The starting design is an antibody Fv, a paired heavy-chain and light-chain variable domain, with no reliably predicted way of sitting on its target, a DUF2218 domain-containing protein from Pseudomonas. Every structure and effect described here is computed, not measured.

Target sequence: MQPSRYDAARSRIQAALAPLECHFTNRDSRGTFAFKAIDPQGVIHFESGRIRTAIYCNPTSLHHLLVAARKKLLAQNIELESWDERLTLEMIGQWEKAAKRTRR

Starting design: VH: EVQLVQSGAEVKKPGESLKISCKGSGYTFADFLIGWVRQMPGKGLEWMGIIFPDDSDTRYSPSFQGQVTISADKSITTAYLQWSSLKASDTAMYYCARVEDFEGFDYWGQGTLVTVSS VL: DIVMTQTPLSSPVTLGQPASISCRSSQSLLDSDGYTYLSWLQQRPGQPPRLLIYDATYRFSGVPDRFSGSGAGTDFTLKISRVEAEDVGVYYCMQYLQAPLTFGGGTKVEIK

The predicted pose of the binder on its target:
Amino acid sequence: MQPSRYDAARSRIQAALAPLECHFTNRDSRGTFAFKAIDPQGVIHFESGRIRTAIYCNPTSLHHLLVAARKKLLAQNIELESWDERLTLEMIGQWEKAAKRTRR
Amino acid sequence: EVQLVQSGAEVKKPGESLKISCKGSGYTFADFLIGWVRQMPGKGLEWMGIIFPDDSDTRYSPSFQGQVTISADKSITTAYLQWSSLKASDTAMYYCARVEDFEGFDYWGQGTLVTVSS
Amino acid sequence: DIVMTQTPLSSPVTLGQPASISCRSSQSLLDSDGYTYLSWLQQRPGQPPRLLIYDATYRFSGVPDRFSGSGAGTDFTLKISRVEAEDVGVYYCMQYLQAPLTFGGGTKVEIK
């Protein structure tokens, strides 16, 4: 069984922000969710806001969101594990299609 | 061209089961939620629920929770609305519609008329 | 639940004249992302609904520019600048901010 893009997105978020623990909201009636990245002391270091399906179902869009999140955390002197995520031509193509739609 | 094509009209008796379908084409089906909307004869629109076909995450209006089942099979780009035991009060037009983050219910099926009578 | 109230219930209009439809929500439809989760739908006789306006003011693809949406927060208006015969039907506002998704009661536009 292939994992859903929702499941895959949450896994990618957790991997990108390690060693922080990510806590996710349930999806709402529009299919959006949010997350918080928390250290072992329970301190919240990052809050995403609501993430739209066009973002988390598109690997390239999600990648860009995670790059931005890591930049914010590193600027706060939060130590993060190494993260190397390769994008495929298929992922880039899906992002371009979704981005074109959302600019309307 | 985005299209949602619904199964044909149904004439049923109380107590019978029914499963109607909504087939999407012209877009990546699993990327979008599908909503179901009821319109009773001469009445307005009522939201029944939604499903995210990629993982079958489903949400129901409280008015319809336990009354119907919403499901999807993304491998054939189809969503379903199902009753285990129809009532005369289920007589209505049923629409499926695609849900887009910014646009909301942007594309609608043609409707499936369900008539339940003795 | 967010209650959507539409007025008028019926709007008889002479061809070529404007029509104006009001929708009021029981709470603000503006979300923290700056987006207003209000749409307008048209249902012509015997047809499914179709999207006209989203984000309160933006015309959906293929919708003629005689349709315009305005308003913010809880008060919204749909205007048809010059009603044509094909504009006969029922118009609904709808909120898609939160579940349960809710519709206004509808406004019938007809030619007098």

Residues are numbered sequentially along each chain, not by an antibody convention. Each round starts from the best design so far and is judged against it.

Q: We begin with light-chain leucine 97 to isoleucine, in CDR-L3, where the leucine's contacts are unknown. Does this raise predicted binding?

A: It doesn't; predicted binding is flat, and we keep the starting design. The variant has no dependable placement either, so there are no contacts to interpret.

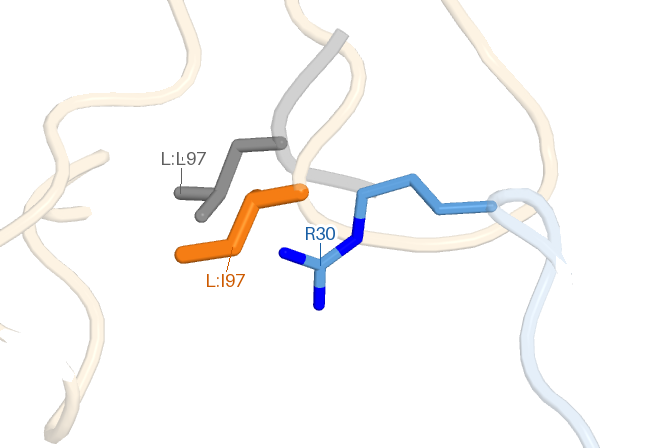
Light-chain leucine 97 to isoleucine, with the old side chain gray, the new one orange and target Arg30 blue. The close-ups each come from a single predicted structure, whose polar contacts are dashed; a bond that most other predictions lack is treated as absent in the text.

Q: Heavy-chain Val99, in CDR-H3, likewise has no contacts we can assign. What is the binding outcome of valine 99 to phenylalanine?

A: A predicted improvement, which we carry forward. The antibody now settles into a definite position, with heavy-chain Phe99 against Arg30 in a target loop. An aromatic ring probably offers the long arginine a broader surface than valine can.

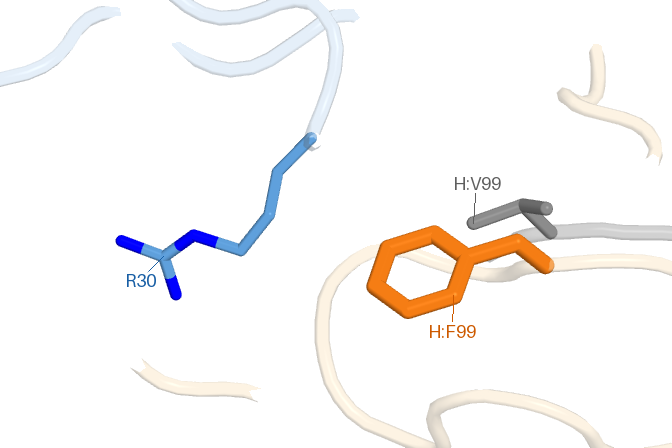
Heavy-chain valine 99 to phenylalanine, beside target Arg30.

Q: Heavy-chain Leu33, in CDR-H1, rests against target Arg30, and heavy-chain Phe102, in CDR-H3, against target Arg52 and Arg104. How would you characterise leucine 33 to proline together with phenylalanine 102 to serine?

A: Very unfavourable: predicted binding suffers badly, and we drop both. No reliable placement remains. Two packing surfaces shrink and proline may distort its loop, but this round cannot divide the blame.

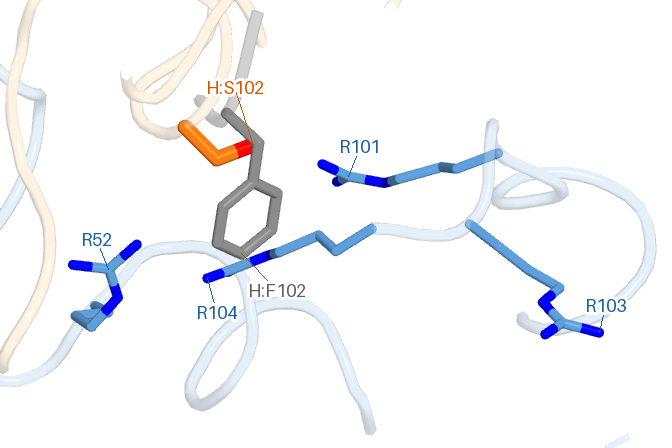
Heavy-chain phenylalanine 102 to serine, with target Arg52, Arg101, Arg103 and Arg104.

Q: Now pair heavy-chain phenylalanine 102 to tyrosine with light-chain tyrosine 54 to threonine. The phenylalanine touches target Arg52 and Arg104, and the light-chain framework tyrosine touches target Arg103. Does binding rise?

A: It doesn't; modelled binding is level, and neither is kept. Heavy-chain Tyr102 lies against target Arg52 and hydrogen-bonds to it, while light-chain Thr54 only grazes target Arg104. Light-chain Asp31 loses its salt bridge to target Arg30, so gains and losses may cancel.

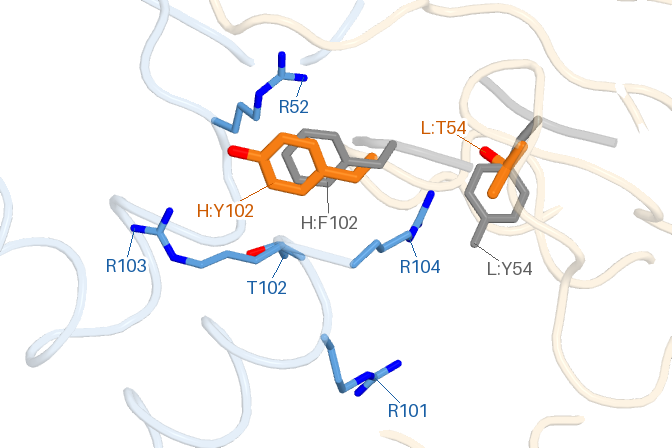
Heavy-chain phenylalanine 102 to tyrosine and light-chain tyrosine 54 to threonine, with target Arg52 and Arg101 through Arg104.

Q: Heavy-chain Leu33 leans on target Arg30. What comes of leucine 33 to glutamate?

A: A large reduction in predicted binding, so leucine stays. An acid near arginine sounds attractive, yet the complex loses its defined arrangement. This spot seems to need nonpolar packing more than an opposite charge.

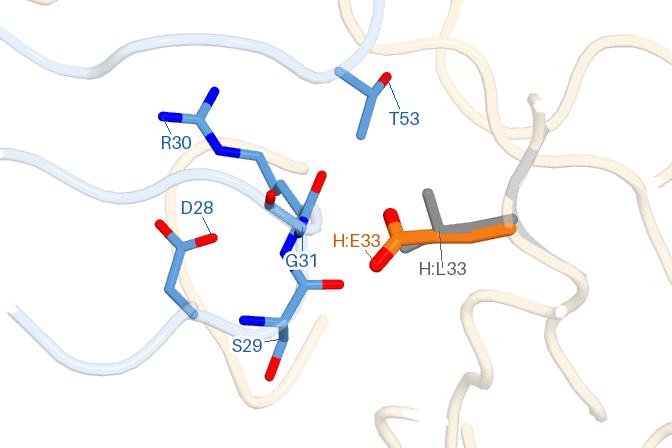
Heavy-chain leucine 33 to glutamate, overlaid on the earlier pose, with target Asp28 through Gly31 and Thr53.

Q: In CDR-H2, heavy-chain Phe52 covers the target's helical Thr53 and Cys57, while heavy-chain Asp55 touches target Ser4 and forms a salt bridge with target Arg27. How would you judge phenylalanine 52 to asparagine plus aspartate 55 to threonine?

A: Strongly unfavourable for computed binding, and both are discarded. The antibody can no longer be placed with confidence. Losing the ring, the charge or both could be responsible.

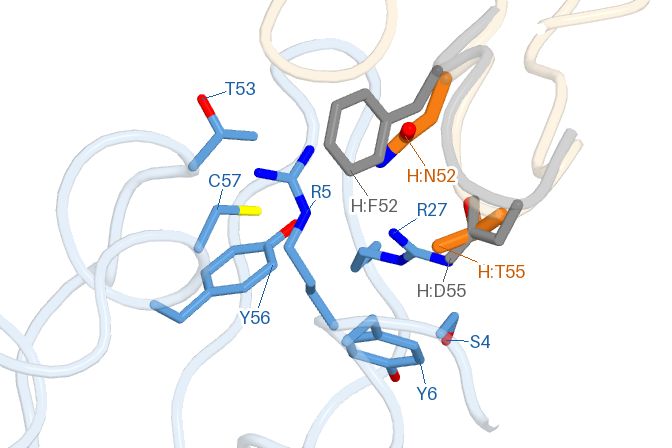
Heavy-chain phenylalanine 52 to asparagine and aspartate 55 to threonine, overlaid on the earlier pose, near target Ser4, Arg27, Thr53 and Cys57.

Q: Heavy-chain Ala30, in CDR-H1, hydrogen-bonds through its backbone to Arg5 in a target helix. Does alanine 30 to threonine raise binding?

A: It doesn't; the prediction is about the same, and the mutation is set aside. Threonine makes the same bond, as we might expect when the backbone does the work.

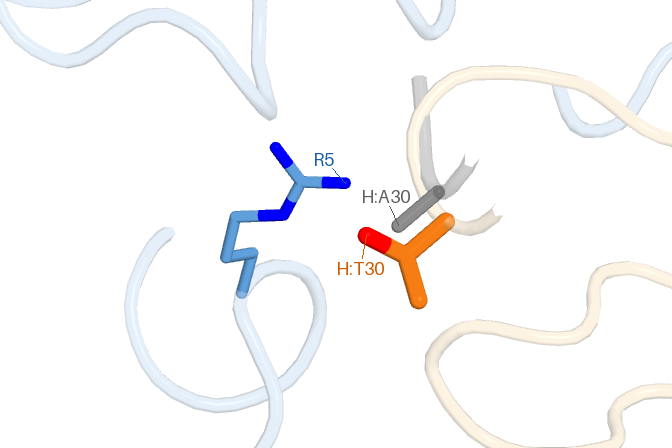
Heavy-chain alanine 30 to threonine, beside target Arg5.

Q: Next door, heavy-chain Asp31 forms a salt bridge with target Arg5. What is the outcome of aspartate 31 to leucine?

A: A reduction in predicted binding, so aspartate stays. There is no trustworthy structure to inspect, but a bulky, oily side chain may be poorly suited to this charged neighbourhood.

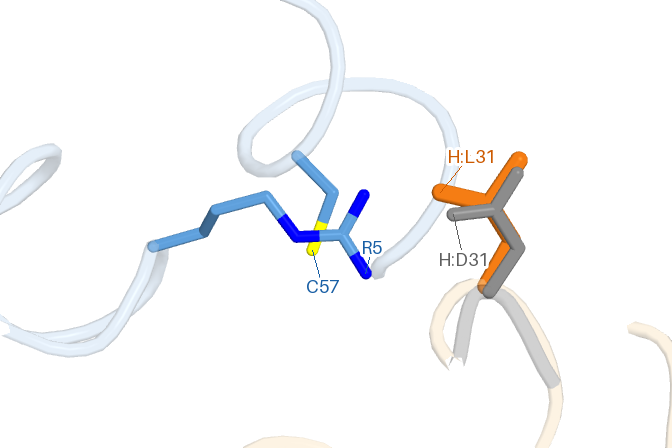
Heavy-chain aspartate 31 to leucine, overlaid on the earlier pose, with target Arg5 and Cys57.

Q: Return to heavy-chain Leu33 and its contact with target Arg30. How would you characterise leucine 33 to serine?

A: Very unfavourable: modelled binding falls sharply, and we keep leucine. Again no clear pose emerges. Serine is uncharged, so the trouble with glutamate probably went beyond charge; both remove a hydrophobic surface.

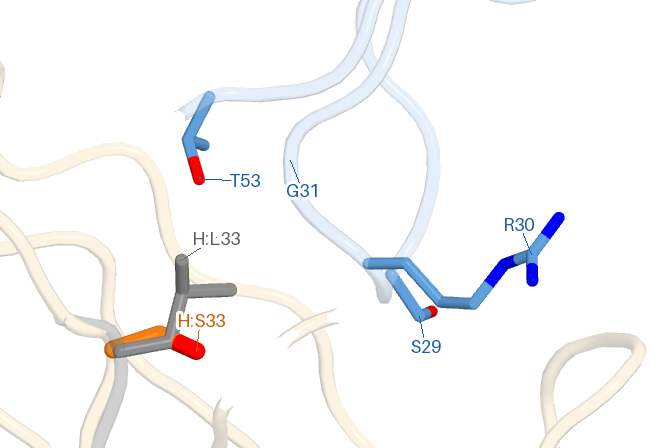
Heavy-chain leucine 33 to serine, overlaid on the earlier pose, with target Ser29, Arg30, Gly31 and Thr53.

Q: Heavy-chain Asp31 still pairs with target Arg5. Does aspartate 31 to serine raise binding?

A: It doesn't; predicted binding is flat, and the best design so far stands. The serine touches target Cys57, and heavy-chain Phe52 and Asp54 gain contacts with target Arg27 and Ser4. Meanwhile heavy-chain Ala30, Leu33 and Ile50 lose theirs with target Arg5, Arg30 and Ser29, respectively. The salt bridge thus seems dispensable, with a small polar residue tolerated where leucine is not.

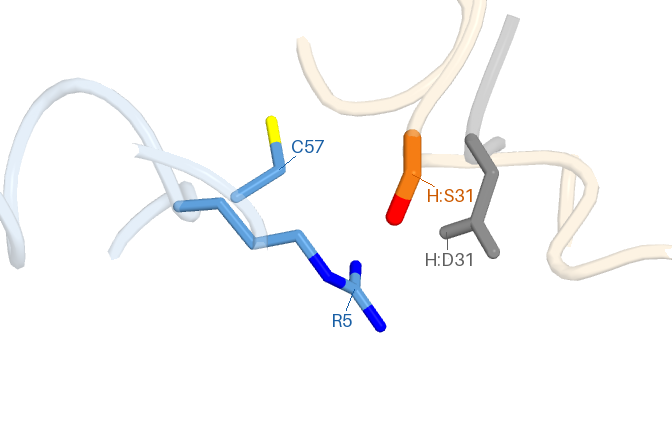
Heavy-chain aspartate 31 to serine, with target Arg5 and Cys57.

Q: Heavy-chain Phe102 lies against target Arg52 and Arg104. What is the binding outcome of phenylalanine 102 to proline?

A: A predicted improvement, and proline joins heavy-chain Phe99 in the best design so far. It only brushes target Arg52, and light-chain Tyr35 loses contact with target Arg104, so the contacts don't explain the gain. Proline may stiffen CDR-H3 in a useful shape.

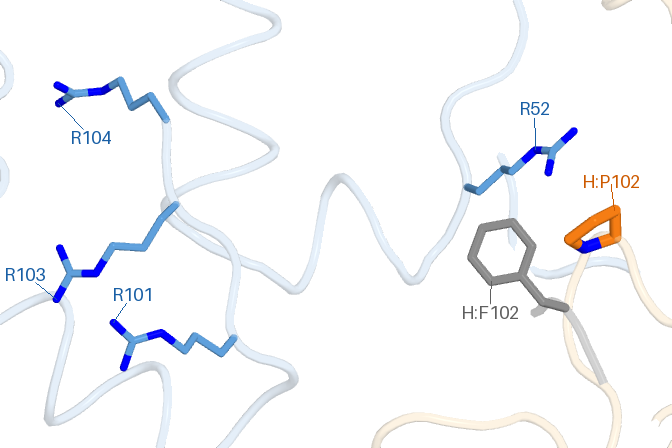
Heavy-chain phenylalanine 102 to proline, with target Arg52, Arg101, Arg103 and Arg104.

Q: Light-chain Tyr35, in CDR-L1, rests on target Arg52. How would you judge tyrosine 35 to tryptophan?

A: Strongly unfavourable for predicted binding, so tyrosine stays. Tryptophan lies against target Thr102 and Arg103 instead, and other contacts form along that tail, including a salt bridge from heavy-chain Glu100 to target Arg101. But heavy-chain Ile50, Phe52 and Asp54 lose their holds on target Ser29, Thr53 and Arg5. The larger ring seems to draw the antibody toward the tail at the expense of CDR-H2.

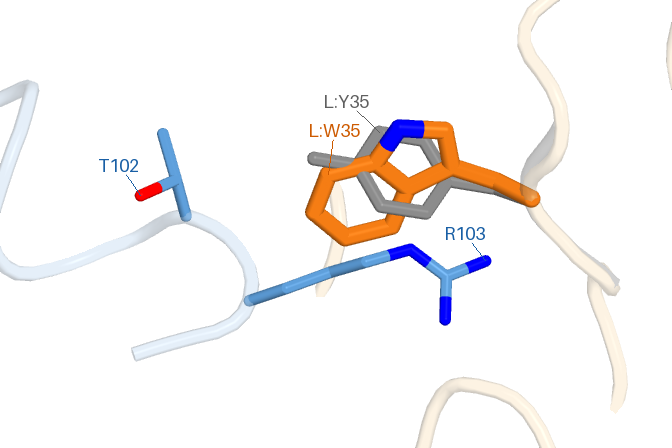
Light-chain tyrosine 35 to tryptophan, with the earlier binder overlaid on the new pose, near target Thr102 and Arg103.

Q: Heavy-chain Arg59, in CDR-H2, hydrogen-bonds to the backbone of target Arg27 and touches target Ser29. Does arginine 59 to lysine raise binding?

A: It does in the prediction, and we keep it. Lysine sits against target Asp28, heavy-chain Leu33 adds contact with target Gly31, and light-chain Tyr37 gains a hydrogen bond to target Arg30. The slimmer positive side chain may let this target loop nestle closer.

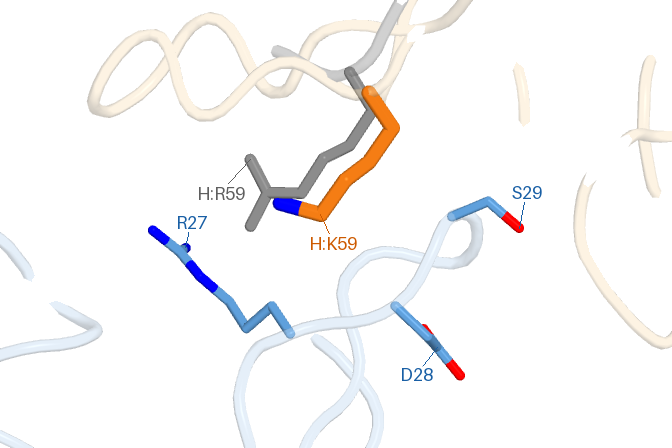
Heavy-chain arginine 59 to lysine, with target Arg27, Asp28 and Ser29.

Q: Heavy-chain Leu33 now touches both Arg30 and Gly31 of the target. What comes of leucine 33 to asparagine?

A: A large reduction in computed binding, and we reject it. Asparagine hydrogen-bonds to the backbone of target Arg30, but the packing goes, as does the salt bridge from heavy-chain Asp101 to target Arg50. Since asparagine is close to leucine in size, nonpolar character is probably what matters.

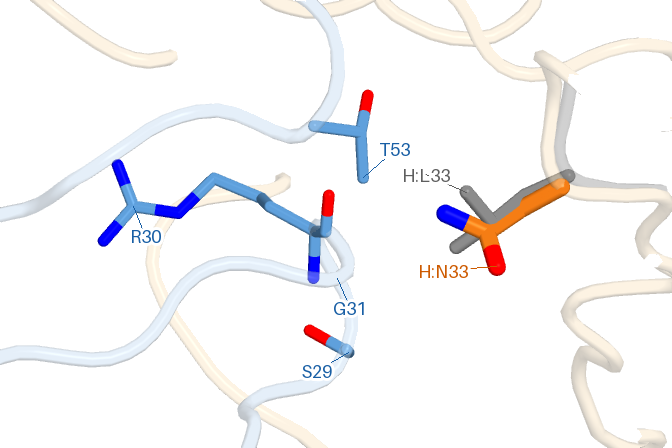
Heavy-chain leucine 33 to asparagine, with target Ser29, Arg30, Gly31 and Thr53.

Q: Heavy-chain Asp57, in CDR-H2, lies against target Arg27 and forms a salt bridge with it. How would you characterise aspartate 57 to phenylalanine?

A: Neutral: predicted binding is essentially unaltered, and aspartate stays. The ring keeps the contact with target Arg27 without the charge pairing. Aromatic packing against arginine may make up the difference.

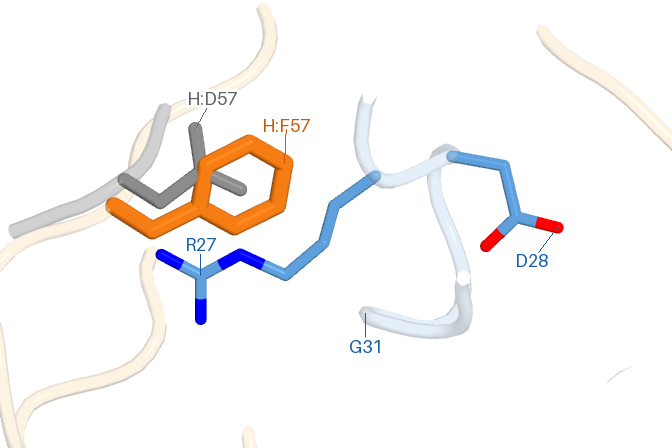
Heavy-chain aspartate 57 to phenylalanine, with target Arg27, Asp28 and Gly31.

Q: Light-chain Asp55, in CDR-L2, makes no consistent contact with the target. Does aspartate 55 to tyrosine raise binding?

A: It doesn't; it greatly lowers predicted binding and is dropped. Tyrosine hydrogen-bonds to target Arg52, and CDR-H2 gains contacts with target Ser4, Arg5 and Arg27. However, target Arg30 loses its packing with heavy-chain Leu33 and its hydrogen bond with light-chain Tyr37, while heavy-chain Phe52 leaves target Cys57. The added bulk apparently shifts the antibody off more valuable contacts.

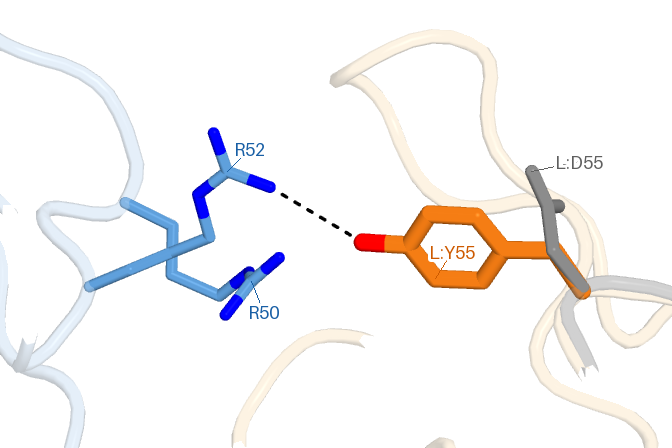
Light-chain aspartate 55 to tyrosine, with the earlier binder overlaid on the new pose, near target Arg50 and Arg52.

Q: Heavy-chain Asp54, in CDR-H2, forms a salt bridge with target Arg5. What is the outcome of aspartate 54 to glutamate?

A: A reduction in modelled binding, so we keep aspartate. Glutamate retains the bridge, touches target Ser4 and Arg5, and hydrogen-bonds to the latter's backbone. Heavy-chain Phe52 gains target Arg27 but again leaves target Cys57, and heavy-chain Leu33 again leaves target Arg30. One extra carbon may push the interface out of register.

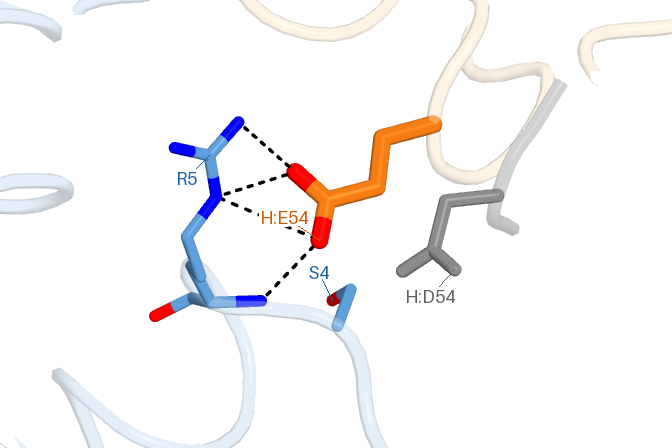
Heavy-chain aspartate 54 to glutamate, with target Ser4 and Arg5.

Q: Heavy-chain Ala30 has its backbone bond to target Arg5, and light-chain Tyr96, in CDR-L3, just grazes target Arg30. How would you judge alanine 30 to threonine together with tyrosine 96 to leucine?

A: Favourable: predicted binding improves, and both are kept. Each new residue makes the same contact as the old, and light-chain Tyr37 loses its hydrogen bond to target Arg30, so the contacts offer no explanation. Threonine alone is neutral in an earlier design, which hints at the leucine or the combination, but leucine is never tested alone.

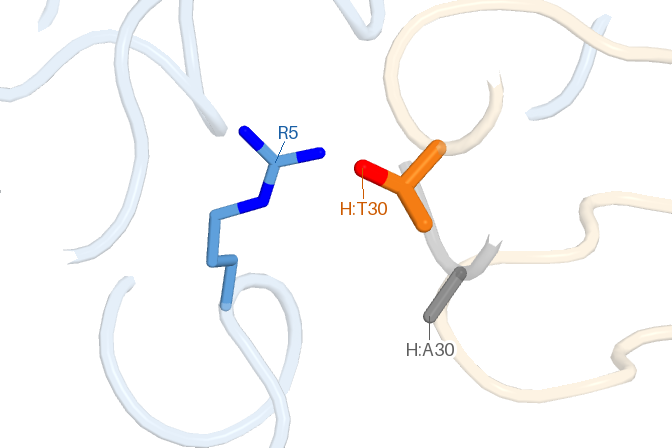
Heavy-chain alanine 30 to threonine, beside target Arg5.

That round gives the best design overall, carrying heavy-chain Thr30, Lys59, Phe99 and Pro102 and light-chain Leu96. Its predicted binding is far better than that of the start, and its interface is modelled with confidence.

Final design: VH: EVQLVQSGAEVKKPGESLKISCKGSGYTFTDFLIGWVRQMPGKGLEWMGIIFPDDSDTKYSPSFQGQVTISADKSITTAYLQWSSLKASDTAMYYCARFEDPEGFDYWGQGTLVTVSS VL: DIVMTQTPLSSPVTLGQPASISCRSSQSLLDSDGYTYLSWLQQRPGQPPRLLIYDATYRFSGVPDRFSGSGAGTDFTLKISRVEAEDVGVYYCMQLLQAPLTFGGGTKVEIK

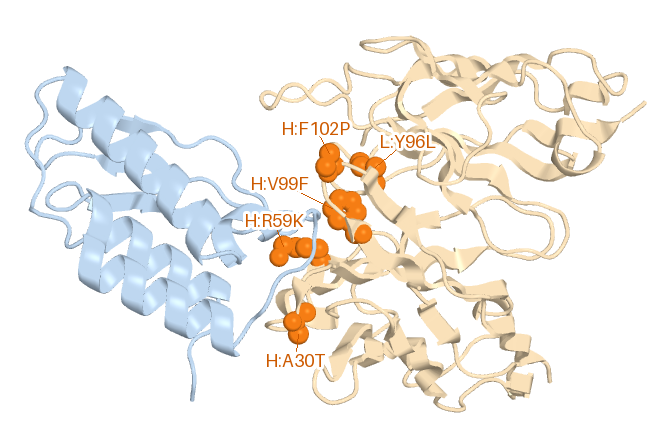
The whole final complex, with the target pale blue, the binder pale orange and side chains that differ from the start as orange spheres.

So what does this target want? It presents many arginines, and the predictions favour meeting them with a nonpolar centre and surrounding acids. The centre holds the target loop from Arg27 to Gly31. On the heavy chain, this means an aromatic ring at 99, leucine at 33 and lysine in preference to arginine at 59, with Trp47 and Ile50 against target Ser29. Light-chain Tyr37 and the backbone of light-chain Leu97 also hold target Arg30, while heavy-chain Phe52 covers target Thr53 and Cys57.

Around this centre, heavy-chain Asp31 pairs with target Arg5 and Arg101, heavy-chain Asp54 with target Arg5, and heavy-chain Asp55 and Asp57 with target Arg27. Target Arg50 draws heavy-chain Asp101, light-chain Asp33 and light-chain Asp31, which also reaches target Arg30. Some acids appear negotiable, since the heavy chain tolerates serine at 31 or phenylalanine at 57. The predictions also favour proline at heavy-chain 102, and heavy-chain Thr30 together with light-chain Leu96, though these add no contacts.

The predictions disfavour polar residues at heavy-chain 33, leucine at heavy-chain 31, a longer acid at heavy-chain 54, and giving up heavy-chain Phe52 and Asp55 together. They also warn against tryptophan at light-chain 35 and tyrosine at light-chain 55, where new contacts come at the cost of packing on the target's central loop and helical patch.